Side-chain replacements in a minibinder against a Salinisphaera cytoplasmic protein

The surface this binder covers is mostly loops, with a bit of strand and a helix near the end of the chain, and it mixes acidic side chains with aromatic and aliphatic ones. It belongs to a cytoplasmic protein from Salinisphaera, of which the sequence here may be one domain.

Target: MSGHRPVRRAARRGPADIGLPTLHRLHAMTTHHREQILRSRVLGCFVCLIRFDVNAIDTWWDPDDHGIGQTATCPYCGLDTVIGDAMGVELTDDLLSALEDYLFWRIES

Starting binder, 85 residues: QSEELIERIIEIQARVRFGARIEEAGAAYERMAEGLKLLLSELSEEDLEEILDFLEEAVKTMSPRETSEAFKYLLIEALRRRRRQ

In silico complex, binder last:
Amino acid sequence: MSGHRPVRRAARRGPADIGLPTLHRLHAMTTHHREQILRSRVLGCFVCLIRFDVNAIDTWWDPDDHGIGQTATCPYCGLDTVIGDAMGVELTDDLLSALEDYLFWRIES
Amino acid sequence: QSEELIERIIEIQARVRFGARIEEAGAAYERMAEGLKLLLSELSEEDLEEILDFLEEAVKTMSPRETSEAFKYLLIEALRRRRRQ
């Protein structure tokens, strides 16, 4: 019973199915995720729809009690829209696009 | 026109992201400016105007973190209209 979602592309799935629970979890993990980001081999921005490695991260937000930023920001758009493969997902174009669509859907709801 | 709007948006985002250290950002600033220019070039002039108008007010009334959050949602909405339509 997912309602009509004009944001969804025609279903072309990557190596693994991308379900709503996974998208919800990934979105919840886009802040305070420094540990996962630093452990990742591949990072991606779901707004820019591009991938990069951890060496591209130059700015962190949401400092902890010791002043250490906990949320990575995208080096290309500056937003807290970065995820990494250590978060338990493969960073495909389909995943990044799906996460962008998911966030839009939440804005509309 | 669009280039002018895009450059103004980039300038605001740079102030939000780098704050007082914007003059020291160097390559990080240039990388963001190039990436954001490409991304914003996907948007119509109307979308760019809406985003710029919002950001100009947001920086006066919100923290940098709040401004960035609001910009994220505006940008995603605008990009989705272009990428899906």

Every structure and binding verdict below comes from calculation, with no experiment behind it. Each step makes one or more replacements in the parent, meaning the best design so far, and is compared with it.

Step 1. Leu39Trp changes a leucine in binder helix 2 that rests against the target's Val47 and Cys48. Computed binding goes down sharply. The tryptophan keeps Cys48 but loses Val47, which suggests that a broad, rigid ring fits this spot less well than a compact aliphatic group. Leu39 stays.

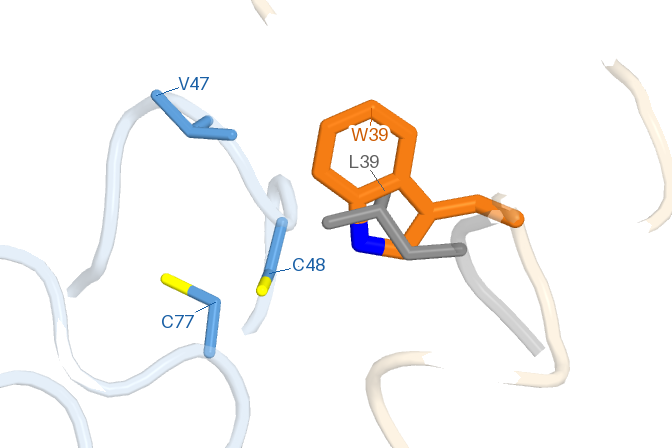
Leu39Trp beside target Val47, Cys48 and Cys77, with the old side chain gray, the new one orange and the target's residues blue. Here and below, any dashes link polar atoms that lie close in one sampled model; some don't hold up in repeat predictions, and the text doesn't count them.

Step 2. Phe71Met, in helix 4, replaces a ring that only grazes the target's Leu79. The score is about level with the parent's. Methionine finds no lasting contact, so one marginal hydrophobic group has probably been traded for another. The parent is kept.

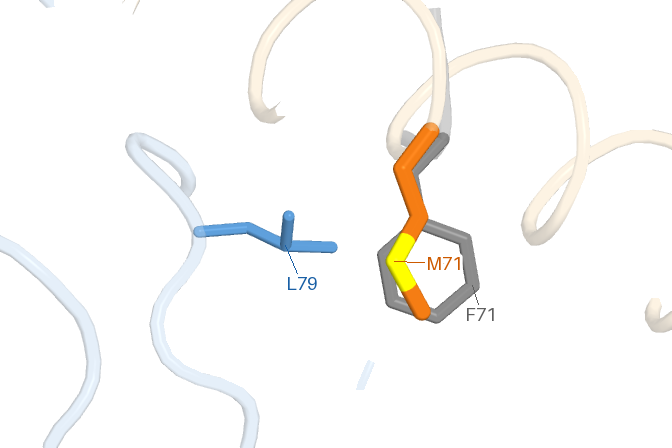
Phe71Met near target Leu79.

Step 3. Arg65Thr removes a helix 4 arginine that lies against the target's Trp61 and forms salt bridges with its Asp62 and Asp80. The variant underperforms in silico. Threonine has no steady partner, and binder Gln13 also loses its hydrogen bond to the target's Cys77 backbone. A short, neutral side chain presumably can neither cover the indole nor pair with the acids, so Arg65 remains.

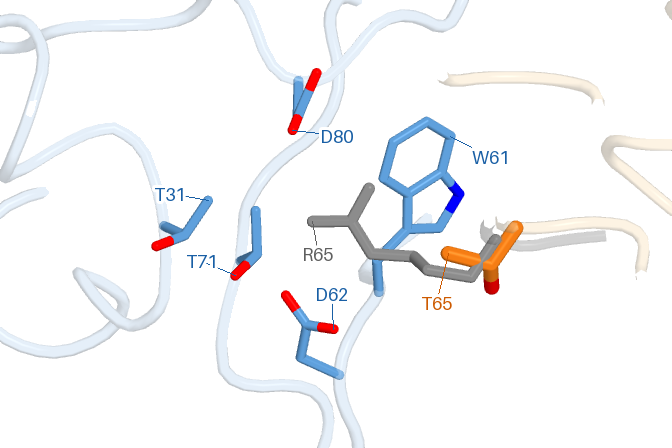
Arg65Thr with target Trp61, Asp62 and Asp80.

Step 4. Arg31Phe/Lys72Phe/Glu77Ile turns three charged residues hydrophobic. In helix 2, Arg31 pairs with the target's Asp58, hydrogen-bonds to the Ala56 backbone and touches Pro75 and Tyr76. In helix 4, Lys72 runs along target residues Leu79 to Thr81 and pairs with Asp80, while Glu77 sits near the like-charged Glu108. The set is expected to hurt badly and is dropped. The binder can no longer be placed reliably, so there are no new contacts to read. Lost charge pairing could be responsible, but no single replacement can be blamed.

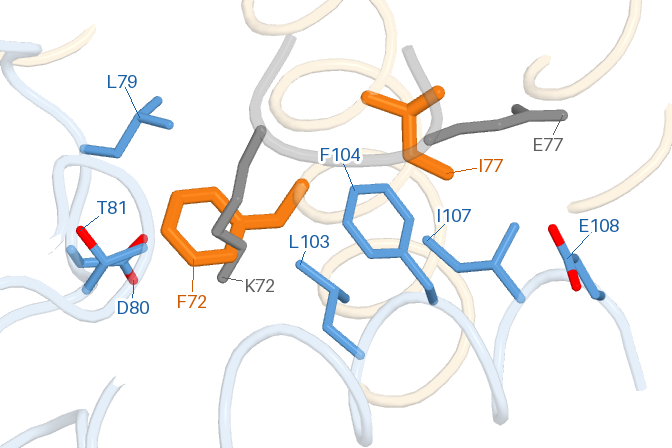
Lys72Phe and Glu77Ile with target Leu79, Asp80, Thr81, Phe104 and Glu108.

Step 5. Phe18Tyr/Lys72Tyr alters a helix 1 ring that brushes the target's Thr59, along with the lysine paired with target Asp80. This design is far inferior by the score. Tyr18 gains a hydrogen bond to target Asp58, but Tyr72 holds only Leu79, and the backbone hydrogen bond between binder Leu36 and target Tyr76 disappears. The missing lysine charge is a plausible cause, though it is not tested alone. Neither replacement is kept.

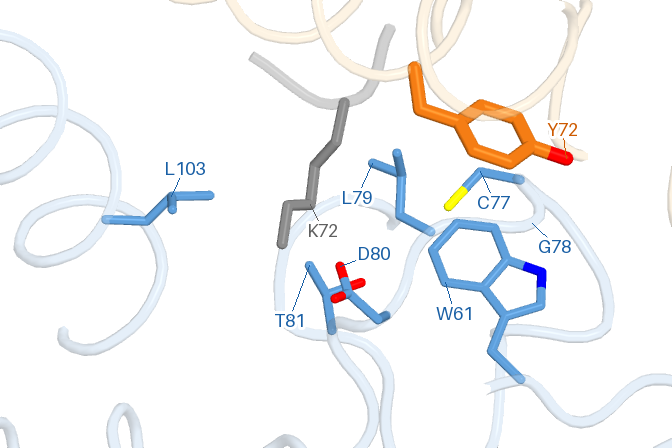
Lys72Tyr with target Leu79, Asp80 and Thr81.

Step 6. Arg31Gln singles out the arginine that reaches the target's Ala56, Asp58, Pro75 and Tyr76. Computed binding is essentially unchanged. Glutamine touches only Tyr76, so the salt bridge to Asp58 seems dispensable here, perhaps because an exposed ion pair gains little over contact with water. The parent stands.

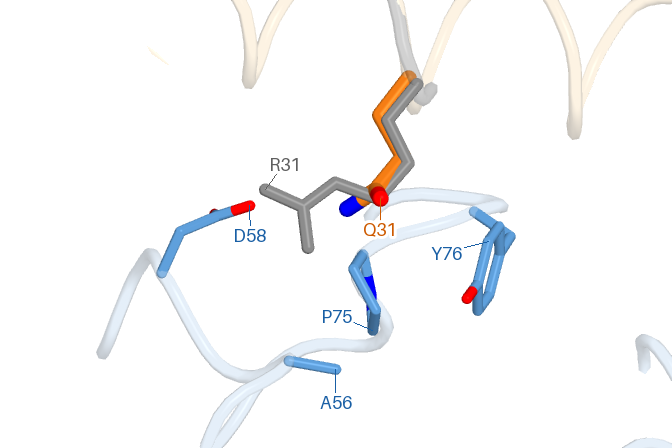
Arg31Gln with target Ala56, Asp58, Pro75 and Tyr76.

Step 7. Ser68Gln lengthens a small helix 4 residue that sits against the target's Trp61. The change is computed to be favorable, and this design becomes the parent. Glutamine still meets Trp61. Elsewhere, binder Phe71 settles against target Leu79, binder Arg17 rearranges its hydrogen bonds, and Gln13 loses its bond to target Cys77. The longer side chain may fill the space beside the indole better, though the contacts alone do not establish that.

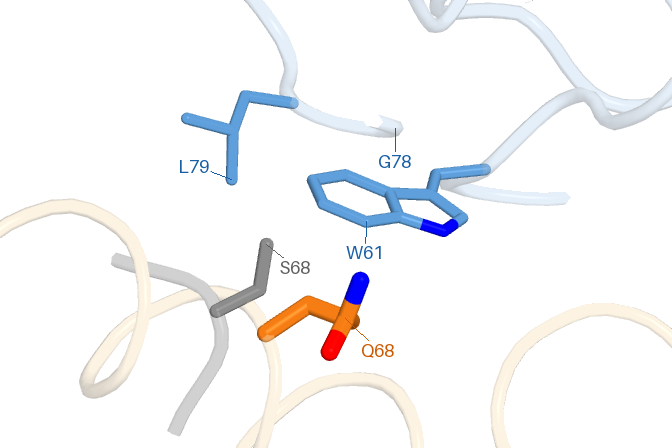
Ser68Gln with target Trp61, Gly78 and Leu79.

Step 8. Leu39Tyr/Lys72Leu changes the leucine on the target's Cys48 and the lysine that touches its Leu79 and pairs with Asp80. The variant underperforms by a wide margin in silico, and no trustworthy binding arrangement emerges. An aromatic ring at 39 and an uncharged residue at 72 both echo earlier setbacks, so either or both could be at work. Both are discarded.

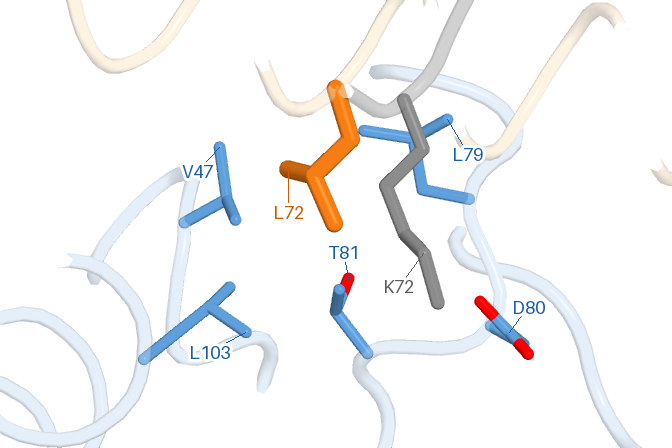
Lys72Leu with target Val47, Leu79 and Asp80.

Step 9. In Arg17Ile/Met32Phe, the helix 1 arginine hydrogen-bonds to the backbone of target Tyr76 and Cys77 and touches Gly78, while the helix 2 methionine just skims Pro75 and Tyr76. The score hardly moves. Ile17 lies against the target's Thr59, Trp61 and Gly78, and Phe32 meets Cys77 and Gly78, with a backbone hydrogen bond to Pro75. Binder Arg21 also picks up target Asp58. These gains may simply offset the lost arginine bonds, and the parent is retained.

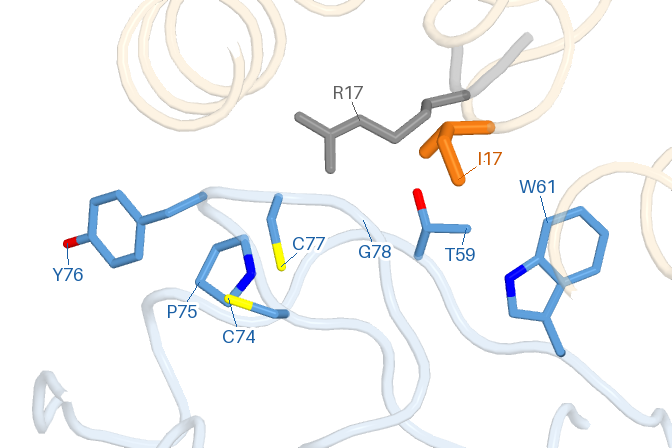
Arg17Ile with target Thr59, Trp61, Tyr76, Cys77 and Gly78.

Step 10. Arg21His/Leu75Lys replaces two lightly engaged residues, a loop arginine near the target's Asp58 and Thr59 and a helix 4 leucine near its Val47 and Leu79. Computed binding drops steeply. His21 has no stable contact, Lys75 lies on target Leu79, and binder Arg65 loses its salt bridge to Asp80. A charge in a hydrophobic spot could be costly, as could removing one near Asp58, and this pair cannot separate the two. Neither carries forward.

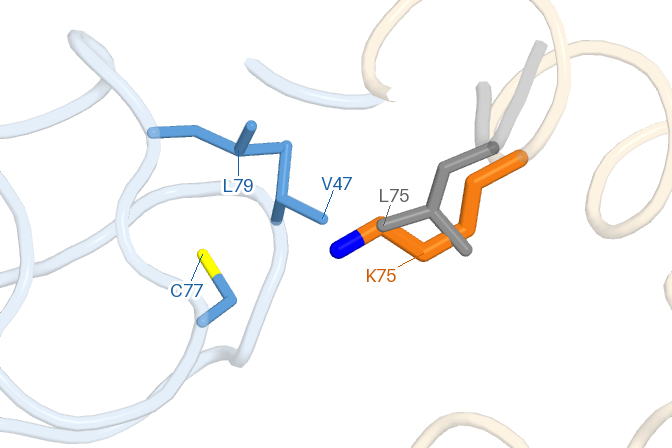
Leu75Lys with target Val47, Cys77 and Leu79.

Step 11. Gln13Asn/Ile76Val/Arg80Trp shortens a helix 1 glutamine that grazes the target's Cys77 and changes two helix 4 residues. Ile76 touches target Val47, Leu103, Phe104 and Ile107, and Arg80 lies on Phe104 and pairs with Glu108. The combination is inferior by the score and is set aside. Asn13 makes no steady contact, Val76 keeps Leu103 and Ile107, and Trp80 touches Phe104 without the salt bridge. Each gives something up, so the cost cannot be assigned.

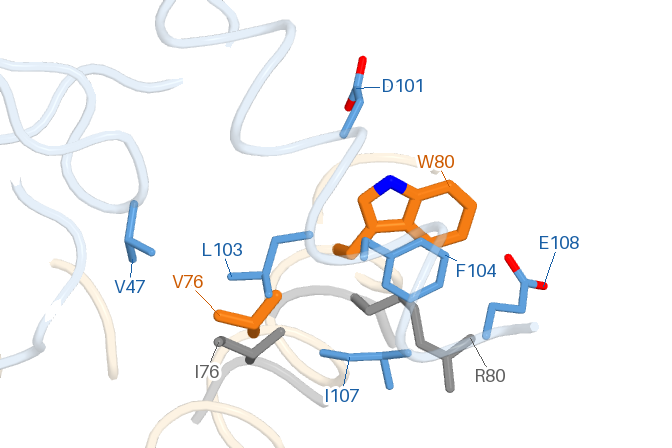
Ile76Val and Arg80Trp with target Val47, Leu103, Phe104, Ile107 and Glu108.

Step 12. Arg17Val/Arg31Ile/Ala78Lys replaces the arginine on the target's Tyr76 to Gly78 stretch, the arginine now touching its Ala56 and Tyr76, and a helix 4 alanine with no regular target contact. Computed binding goes up, and all three enter the parent. The binder shifts, with Val17 against target Thr59 and Gly78, Ile31 against Pro75 and Tyr76, and Lys78 still unengaged. Binder Gln13 regains the Cys77 backbone and Arg21 pairs with Asp58. Compact hydrophobic groups may let these loops sit closer, but the credit belongs to the set.

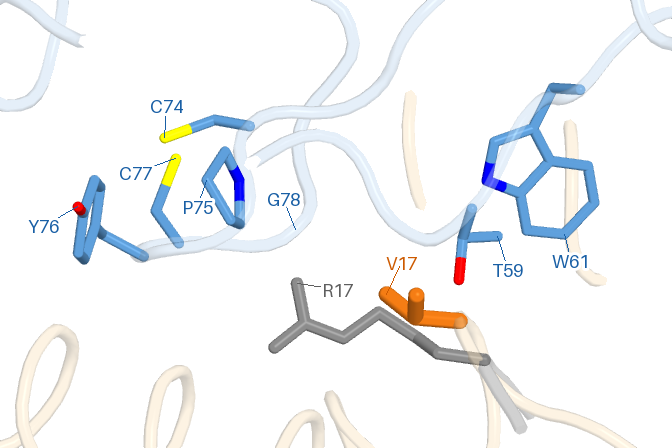
Arg17Val with target Thr59, Trp61, Pro75 and Gly78.

Step 13. Glu69Asn/Lys72Asn/Ile76Met works along helix 4. Glu69 sits near the target's like-charged Asp80, Lys72 pairs with that aspartate, and Ile76 fills the patch from Val47 to Ile107. The result is computed to be strongly unfavorable and is not kept. The binder moves, leaving Asn69 without a partner, Asn72 at target Gly19 and Leu20, and Met76 on Trp105. Any relief of charge repulsion is apparently outweighed by losing the original anchors.

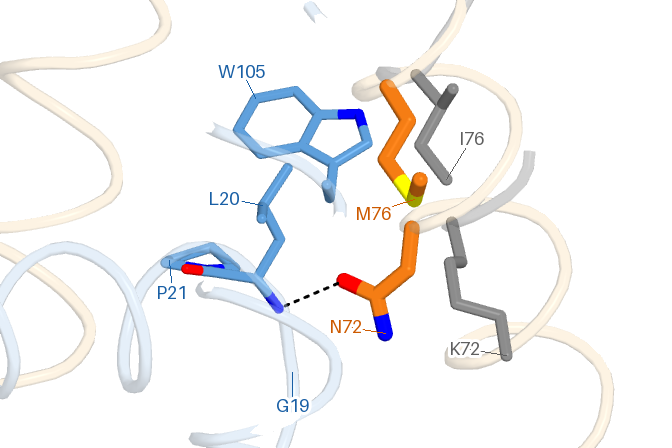
Ile76Met and Lys72Asn with target Gly19, Leu20, Pro21 and Trp105, the old binder laid onto the new pose.

Step 14. Gly35Phe/Pro64Ile/Leu79Met changes a helix 2 glycine close to the target's Tyr76, a helix 4 proline with no steady contact, and a leucine at the fringe of target Val47 and Glu100. The trio is expected to hurt considerably. Phe35 reaches target Cys48 and Tyr76, Ile64 meets Trp61, and Met79 stays marginal. However, binder Leu36 loses its backbone bond to Tyr76 and Leu39 loses Val47. The new ring may wedge helix 2 away, although it is not tested alone. The parent is unchanged.

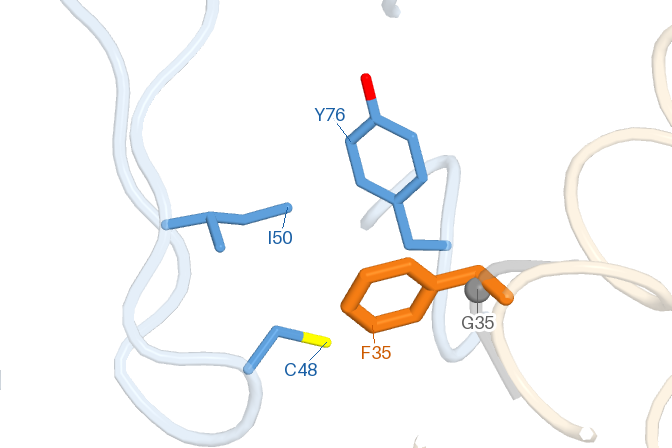
Gly35Phe with target Cys48, Ile50 and Tyr76.

Step 15. Ala28Val enlarges a helix 2 alanine that sits against the target's Asp58. Computed binding falls a long way. The binder adopts a different placement altogether, with Val28 on target Leu20. There is probably too little room for a branched side chain at the original spot, and valine also favors helices less than alanine does. Ala28 stays.

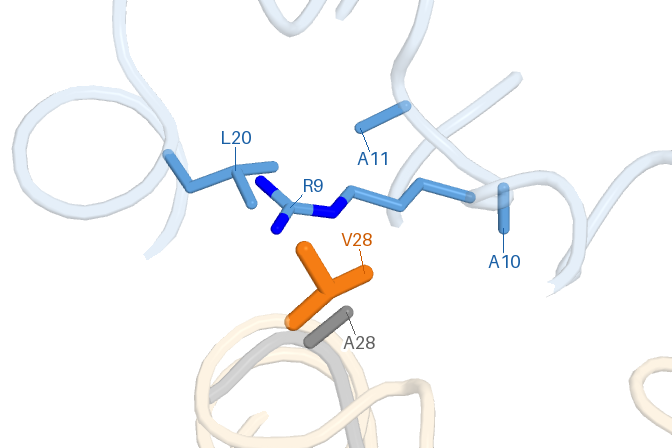
Ala28Val with target Arg9, Ala10, Ala11 and Leu20, the old binder laid onto the new pose.

Step 16. Ile76Val/Arg80Trp trims the isoleucine on the target's Val47, Leu103, Phe104 and Ile107, and replaces an arginine that now lies on Phe104 and pairs with Glu100 and Asp101. The pair outperforms the parent in silico and is kept. Val76 touches Leu103 and Phe104, while Trp80 covers Glu100, Asp101 and Phe104 and hydrogen-bonds to Asp101. Binder Lys72 and Tyr73 gain target Leu103, and Arg84 takes up Glu100. The indole plausibly adds buried surface while keeping a polar link. Step 11 had this same pair, but with Gln13Asn and an earlier parent, and either difference could explain the contrast.

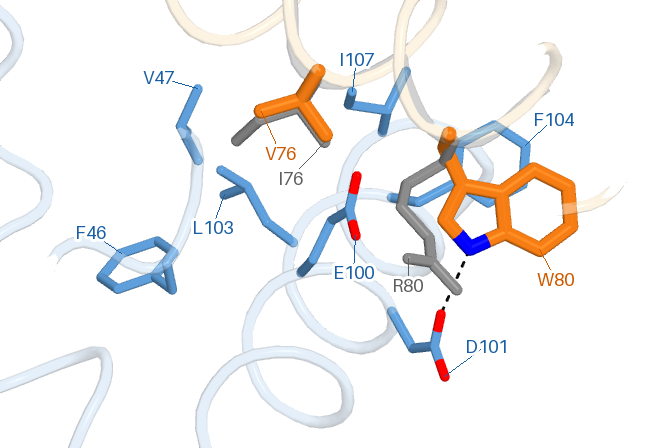
Arg80Trp and Ile76Val with target Glu100, Asp101, Leu103 and Phe104.

The best design overall carries Arg17Val/Arg31Ile/Ser68Gln/Ile76Val/Ala78Lys/Arg80Trp. It is far superior to the start by the score, and its interface is predicted with confidence.

Final binder: QSEELIERIIEIQARVVFGARIEEAGAAYEIMAEGLKLLLSELSEEDLEEILDFLEEAVKTMSPRETQEAFKYLLVEKLWRRRRQ

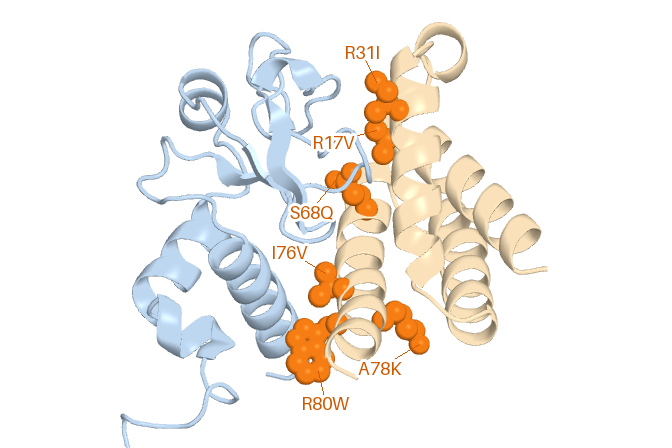
The whole final complex, with the target pale blue, the binder pale orange and the side chains that differ from the start as orange spheres.

For the target's Trp61 and the neighboring Asp62 and Asp80, the predictions favor long polar and basic side chains on binder helix 4. That means Arg65, Lys72 and Gln68, which in the final model also hydrogen-bonds to the target's Gly78 backbone. Every design lacking Lys72 fares much worse, though each has other replacements too.

Along the target's Pro75 to Gly78 loop and nearby Cys48 and Asp58, they favor a close fit with small or aliphatic residues: binder Val17, Ala28, Ile31, Gly35 and Leu39. Backbone hydrogen bonds to the loop come from binder Gln13 and Leu36, and Arg21 serves target Asp58. On the target's helix, they favor binder Val76 and Trp80 together over Leu103 and Phe104, with Arg83 and Arg84 meeting Glu100 and Asp101.

The predictions argue against shortening Arg65, branching at binder position 28 and placing an aromatic ring at 39. On evidence from combined replacements only, they also discourage removing the charge at 72, adding bulk at 35 and putting a lysine at 75.